# Fitting a nanobody to the acidic and aromatic surface of Imm1

How does a binder grip a surface where carboxylates sit beside aromatic rings and exposed backbone? Covering the rings is usually favorable, but taking water from the polar groups is costly unless they find new partners. That is the problem at this site on Imm1, an immunity protein from Amycolatopsis.

The target sequence: MLNAELFIDAAHEHRLRLLAERVVEQLRVAGFAVPATATEAGGVEVEVKKMRYAPGVFLHWYVHPSWIRQVVGHTIAGESDHPDTLRFGAVEAAMEEALVKVVQALGFTAHHHEYPDWSGWEVRDPAEEQETP

The starting nanobody: QVQLQESGGGLVQAGGSLRLSCAASGNTFNIKVMGWYRQAPGKERELVAGITSQFKTRYADSVKGRFTISRDNAKNTVYLQMNSLKPEDTAVYYCAVSKGFGGPKYDENSYWGQGTQVTVSS

Structure prediction before any mutation:
């Protein structure tokens, strides 16, 4: 199989990037932080994935890295039930749920994907799913 | 542009333990997912364990309770502690990393090591 067959075509990728831009704009208006690098600043990442297997616009929410420093010692020690680790997980789950509800309220649809080594929320714009004859 | 160096493989008796290490070098900014995959002869490469930059872990069912993944973000290094090894754990173990969410197998910004042999004899 050729490498070109591993990715969606350029027109499809362009549509996804335009969708991602609209999602970012709407989330910022709704009050979410959408920084350039959410893994360093905390907040929302809107990621375009272009692999033909699982293309789309995906949402992720990241706690601020200062929280990671609070739990890293427990992770190394295998203490996943430590109160700080549980609190971090609970905040992360609550923020992800809120993010999904907000994008739905903004008029997008949200679709959960589950694979062996990852999971995530895809966002689609139902207005863009119309076909042109 | 990310280079991965695995170490710690080898031959071990059933019931024994090994610790695999993998150091990432080069352009290591924003490595989101690190993980271990394995491939036995004639089989497809399968996930063994993965860990995110926020220390969320995933394990294959066949290794849960026996293997522990960890990472050191300051050293860009991922580890796999393998306890209670069985002959069926015999495989080439590959380190992999991803700069995108979704893990190394499904992300276009992924990098793979050359693999290290683990052989578990009875």
């Amino acid at each position: 199989m050729l490498n070109a067959e591993l990715f969606i075509d350029a027109a499809h990728e362009h549509r996804l990037r335009l969708l991602a831009e609209r999602v970012v704009e709407q989330l910022r208006v709704a009050g979410f932080a959408v920084p350039a690098t959410a893994t360093e600043a905390g907040g929302v990442e809107v990621e375009v994935k272009k692999m033909r297997y699982a293309p789309g616009v995906f949402l992720h929410w990241y706690v601020h890295p200062s929280w990671i420093r609070q739990v890293v010692g427990h992770t190394i020690a295998g203490e996943s039930d430590h109160p700080d680790t549980l609190r971090f997980g609970a905040v992360e789950a609550a923020m992800e749920e809120a993010l999904v509800k907000v994008v739905q309220a903004l008029g997008f649809t949200a679709h959960h994907h589950e694979y062996p080594d990852w999971s995530g929320w895809e966002v689609r714009d139902p207005a863009e799913e119309q076909e042109t004859p | 542009q990310v280079q991965l160096q695995e170490s710690g493989g080898g031959l071990v008796q059933a019931g024994g333990s090994l610790r695999l290490s993998c150091a990432a070098s080069g352009n290591t900014f924003n490595i989101k997912v690190m993980g271990w995959y394995r491939q036995a002869p004639g089989k497809e490469r399968e996930l063994v364990a993965g860990i995110t930059s926020q220390f969320k872990t995933r394990y294959a069912d066949s290794v849960k309770g026996r293997f522990t993944i960890s990472r050191d973000n300051a050293k860009n290094t991922v580890y796999l502690q393998m306890n209670s090894l069985k002959p069926e754990d015999t495989a080439v173990y590959y380190c992999a990393v991803s700069k995108g969410f979704g893990g190394p197998k499904y992300d276009e910004n992924s990098y793979w090591g050359q693999g290290t042999q683990v052989t578990v004899s009875s």

All structures and binding outcomes here are computed predictions, not measurements. Numbering runs sequentially along each chain, without an antibody scheme. Every replacement is made in the current lead, the best nanobody so far, and is kept only if the mutant improves on it.

## CDR2 and its neighboring loops

Would you expect F55L with R58K, both in CDR2, to help this binder engage the target?

Result: Yes, the pair is predicted to help, and this mutant becomes the current lead. Lys58 keeps arginine's salt bridge to target Glu114, while trading hydrogen bonds with Pro116 and Ser119 for one to the Trp118 backbone. Leu55 still rests on target Ile68 and Val72 but gives up Thr75. Neither replacement can be credited alone.

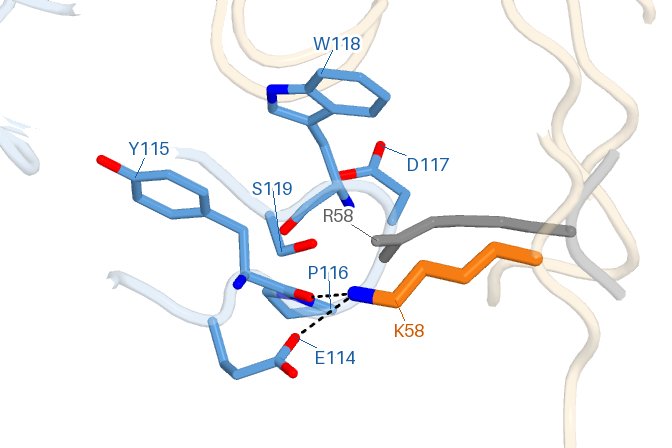
R58K beside target Glu114 and Trp118, with the old side chain gray, the new one orange and target residues blue. Each close-up shows one of several predicted models, with close polar atoms joined by dashes; the text goes by what most predictions agree on, which may be fewer bonds.

How's binding affected by Q54F in CDR2 with Y106P in CDR3?

Result: Very negatively, in the prediction. No reliable bound arrangement emerges. Gln54 hydrogen-bonds to the backbone of target Trp61 and Val63, which a phenylalanine side chain cannot do. Proline lacks the aromatic ring that Tyr106 lays against target Tyr53, Tyr115 and Asp117, so either loss could matter.

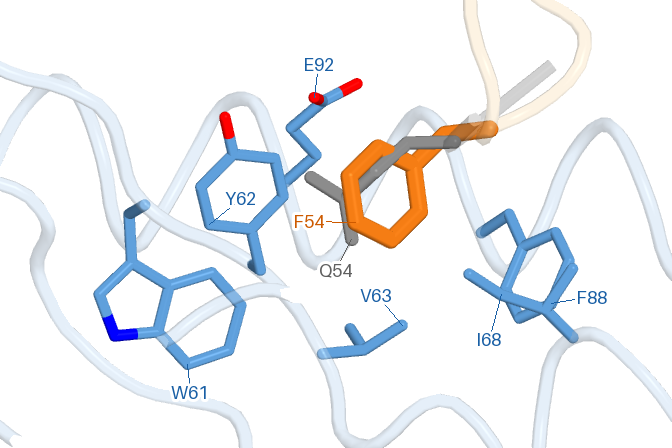
Q54F near target Trp61, Tyr62 and Val63.

Pick the word for binding with N30T in CDR1 and G100R in CDR3: stronger or weaker?

Result: Weaker, as modelled. Thr30 loses asparagine's hydrogen bond and packing with target Thr39. Arg100, like the glycine before it, only grazes target Glu47, so its charge apparently offers little compensation.

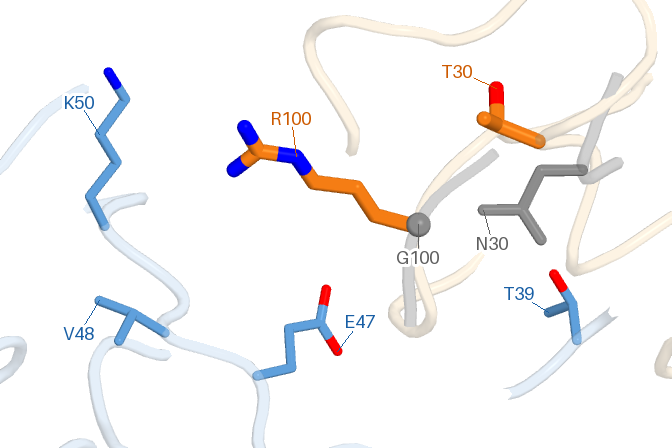
G100R and N30T with target Thr39, Glu47 and Lys50.

Does G102K in CDR3 weaken or strengthen binding?

Result: It weakens predicted binding. Where glycine makes little contact, lysine lies against target Lys49 and Tyr115 and hydrogen-bonds to the Ala54 backbone. However, binder Phe101 loses some packing and its backbone bond to target Glu47. Disturbing this neighbor may outweigh the gains, which include new salt bridges elsewhere in CDR3.

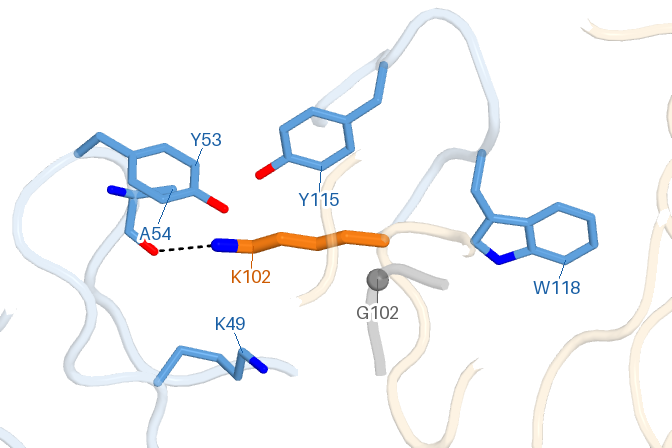
G102K near target Lys49, Ala54 and Tyr115.

## Around target His60 and Tyr62

Is the Q54Y mutant a stronger binder?

Result: No, it is predicted to be weaker. Tyrosine hydrogen-bonds to target His60 and presses against Tyr62 and Glu92, but forfeits glutamine's bonds to the target backbone. Binder Lys56 also loses its salt bridge to target Glu92. A ring seems a poor substitute for an amide here.

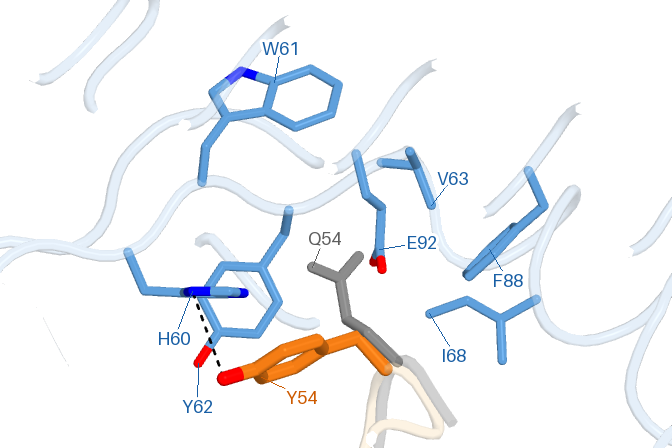
Q54Y among target His60, Tyr62 and Glu92.

Is binding lost with N30Q and Q54A?

Result: Yes, computed binding declines sharply, and the nanobody's placement becomes uncertain. Alanine cannot reproduce Gln54's bonds to the target backbone, and the longer Gln30 may fit target Thr39 less well than asparagine. Their effects cannot be separated.

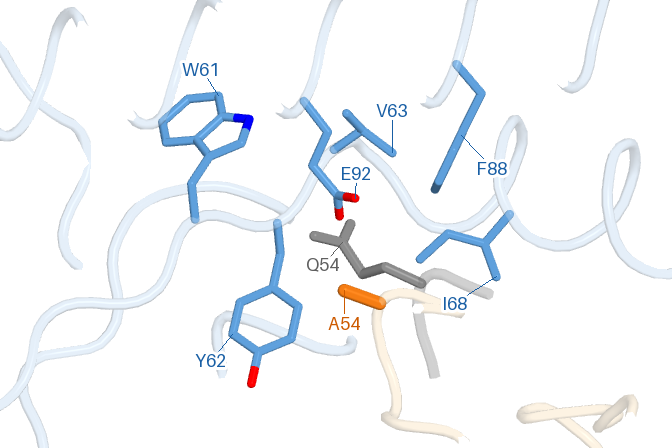
Q54A beside target Trp61, Tyr62 and Val63.

## CDR3 and the target's strands

Would you expect F101W to help the binder engage?

Result: No, predicted engagement seems unaffected, and the current lead stays. Phe101 touches target Phe58, His60 and Trp118 while its backbone bonds to Glu47 and Lys49. Tryptophan stays against target His60 but hydrogen-bonds to Glu45 and Tyr62 instead, and binder Lys56 loses its salt bridge. The exchange looks roughly even.

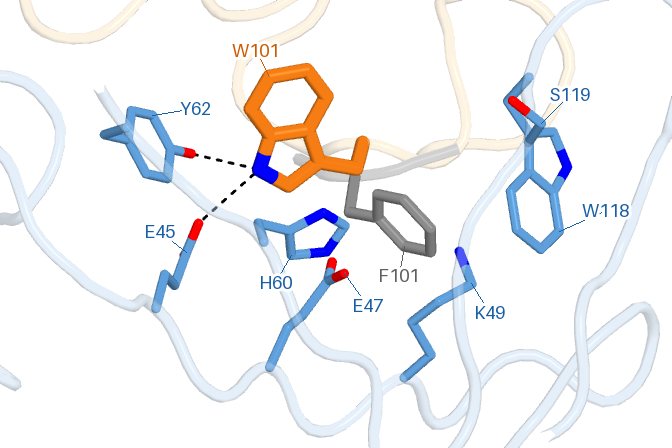
F101W with target Glu45, Glu47, His60 and Tyr62.

How's binding affected by G103R with D107N?

Result: Very negatively, by prediction, with no convincing complex. Neutralizing binder Asp107 might ease repulsion from target Glu47. Gly103 only brushes target Trp118, but arginine may crowd or reshape the loop. The contacts don't settle the cause.

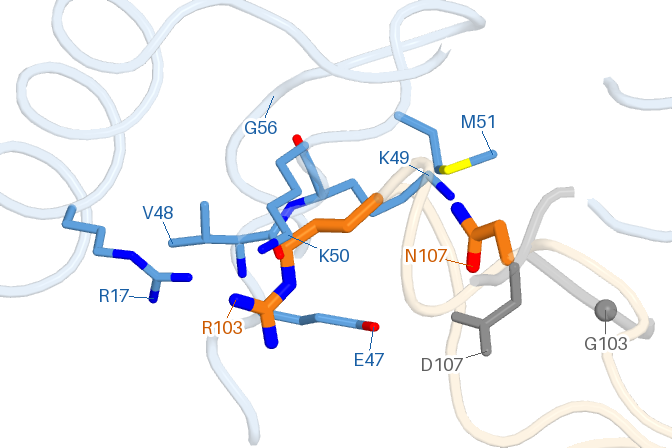
G103R and D107N, laid onto the earlier design's pose, near target Glu47, Lys49 and Lys50.

Stronger or weaker: which describes binding with Q54N and F101G?

Result: Stronger, as computed, making this the current lead. The shorter Asn54 retains the bonds to the backbone of target Trp61 and Val63 and adds packing with Val63 and Glu92. Gly101 sheds the ring's contacts yet keeps a backbone bond to target Glu47. That ring appears dispensable here, though either replacement could supply the gain.

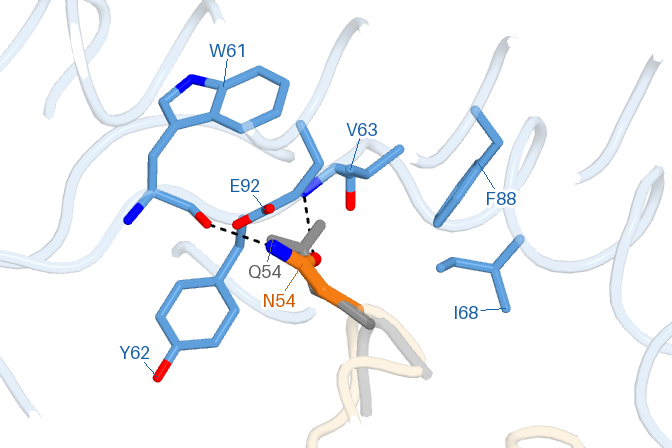
Q54N beside target Trp61, Val63 and Glu92.

Does K56Y in CDR2 with G102E weaken or strengthen binding?

Result: It weakens modelled binding. Tyr56 surrenders lysine's salt bridges to target Glu92 and Glu96. Glu102 pairs with target Lys49 and His60, but sits near the like-charged Glu47 and loses glycine's backbone bond to Trp118. Both replacements plausibly worsen the charge match.

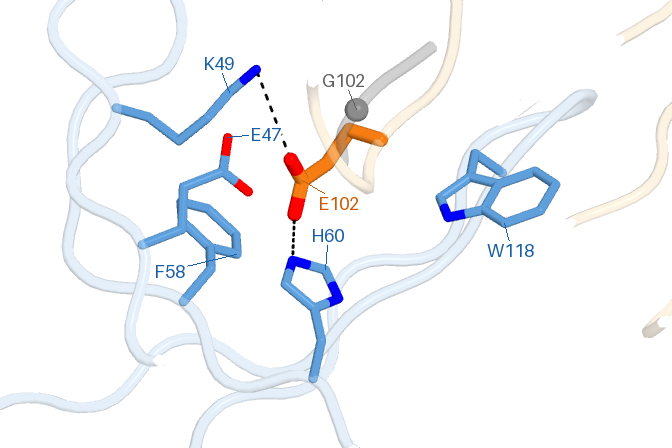
G102E among target Glu47, Lys49, His60 and Trp118.

## The patch around target Thr39

Is the CDR1 mutant K32L a stronger binder?

Result: No, it is expected to bind more weakly. Leucine preserves lysine's packing against target Thr39 and Tyr62 but cannot form its salt bridge with Glu45. With other contacts unchanged, the missing charge is the likely cause.

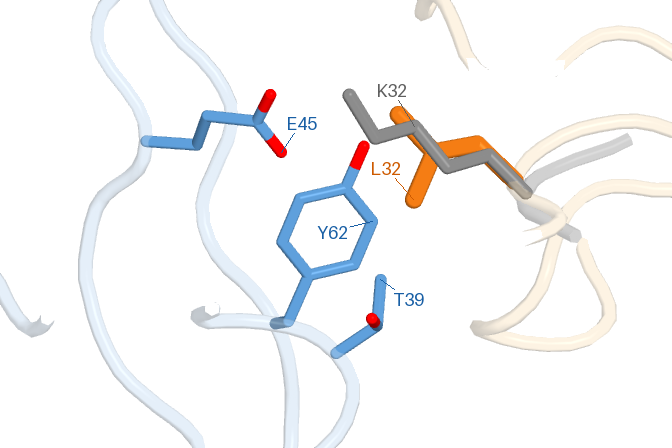
K32L with target Thr39, Glu45 and Tyr62.

Is binding lost with S53W in CDR2?

Result: No, predicted binding improves, and this mutant becomes the current lead. Serine hardly reaches target Thr39, Tyr62 and Ile68, whereas tryptophan settles against them. Its broad ring probably covers underused surface, offsetting binder Leu55's lost contact with target Ile68. Binder Asn54 also gains a hydrogen bond to target Glu92.

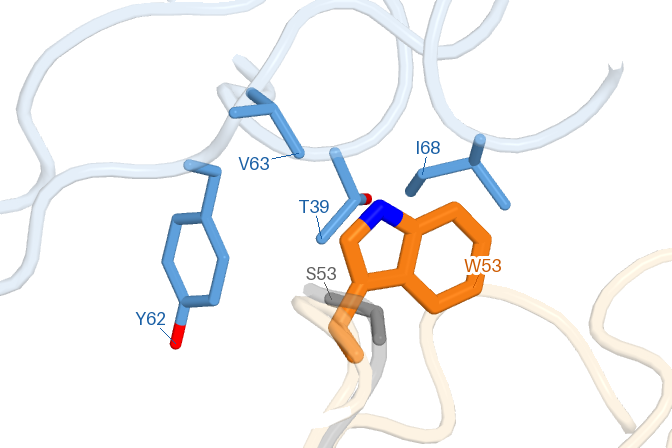
S53W near target Thr39, Tyr62 and Ile68.

## CDR2 and the target's glutamates

Would you expect K32R with K58G to help engagement?

Result: No, the pair is predicted to hinder it greatly. Arg32 keeps the salt bridge to target Glu45 and adds a hydrogen bond to Tyr62. Gly58 abandons lysine's hold on target Glu114, Tyr115, Asp117 and Trp118, making it the likelier culprit, although it is not tested alone.

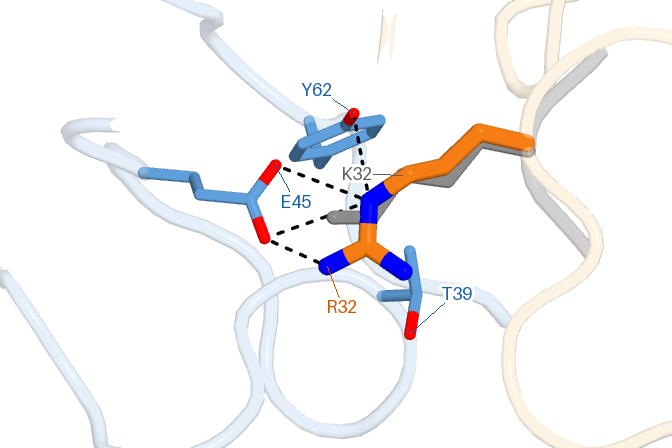
K32R beside target Thr39, Glu45 and Tyr62.

How's binding affected by L55V with K58T?

Result: Very negatively, as modelled, leaving no trustworthy complex to inspect. Leu55 only skims target Val71, Val72 and Thr75, while Lys58 has a salt bridge to target Glu114 that short, neutral threonine cannot replace. Suspicion again falls on position 58, without clearing the valine.

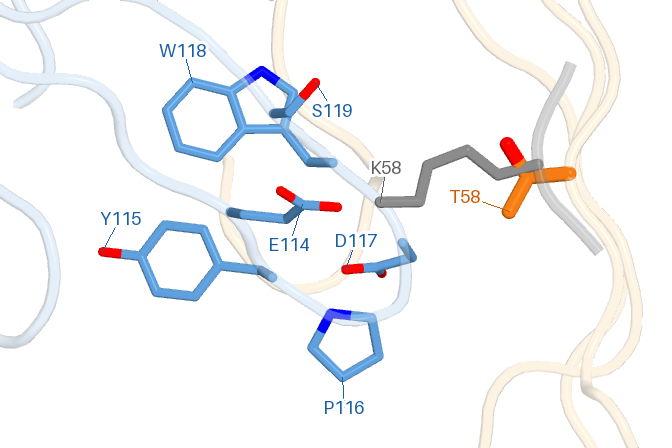
K58T near target Glu114, Asp117 and Trp118.

Pick the word for binding with N54Y and G101R: stronger or weaker?

Result: Far weaker in the prediction, with no dependable binding geometry. Tyrosine removes the amide that bonds to the target backbone, echoing Q54Y. Arginine might also disturb Gly101's backbone bond to target Glu47.

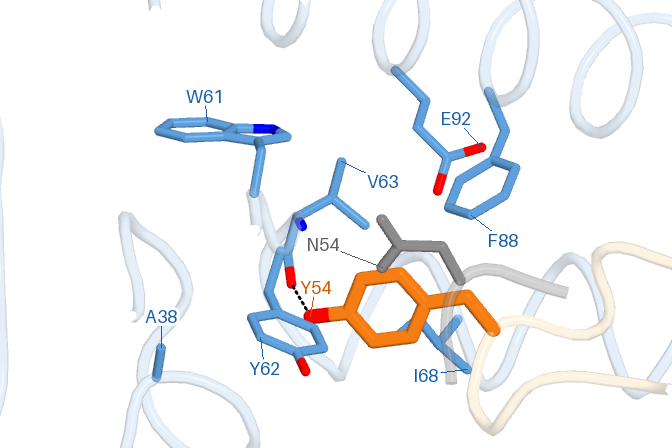
N54Y among target Trp61, Tyr62, Val63 and Glu92.

Does N54D with G100S weaken or strengthen binding?

Result: It weakens computed binding. Ser100 gains a hydrogen bond to target Glu47, but Asp54 trades asparagine's bonds to the target backbone for one to His60 and brings negative charge near Glu92. Binder Lys56 loses its salt bridge to that glutamate, suggesting that the added charge unsettles the area.

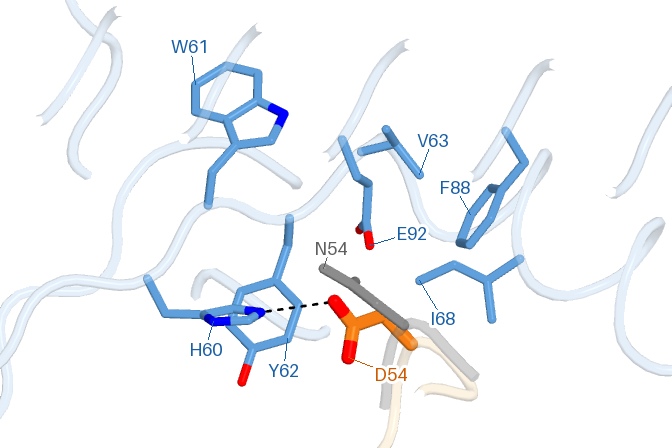
N54D beside target His60, Tyr62 and Glu92.

## The whole interface

The best design is the lead established by S53W, which also carries Q54N, F55L, R58K and F101G. Its predicted binding is far better than the starting nanobody's, and its interface is confidently modelled.

Its sequence: QVQLQESGGGLVQAGGSLRLSCAASGNTFNIKVMGWYRQAPGKERELVAGITWNLKTKYADSVKGRFTISRDNAKNTVYLQMNSLKPEDTAVYYCAVSKGGGGPKYDENSYWGQGTQVTVSS

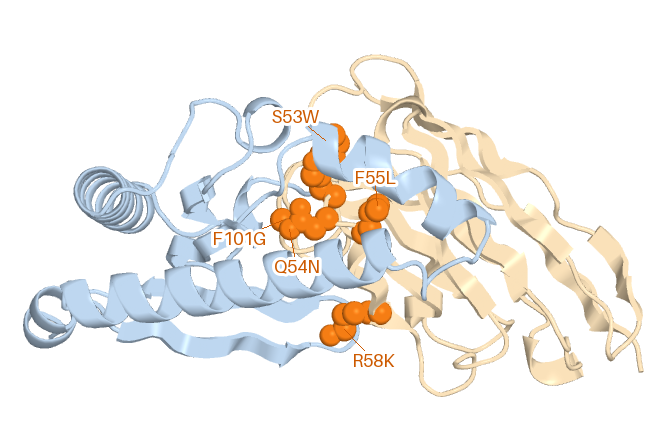
The final complex, with the target pale blue, the binder pale orange and side chains that differ from the start as orange spheres.

The predictions favor positive side chains facing the target's glutamates: binder Lys32 at Glu45, Lys56 at Glu92 and Glu96, and Lys58 at Glu114. Only the first is tested in isolation. They also favor a large aromatic at binder position 53 and a neutral amide at 54 that can bond to the target backbone.

In CDR3, they favor glycine at 102 and accept it at 101, with Tyr106 lying against target Tyr53, Asp117 and Trp118. They argue against removing the lysines' charges, placing a ring or an acid at 54, or loading the CDR3 glycines with long, charged side chains.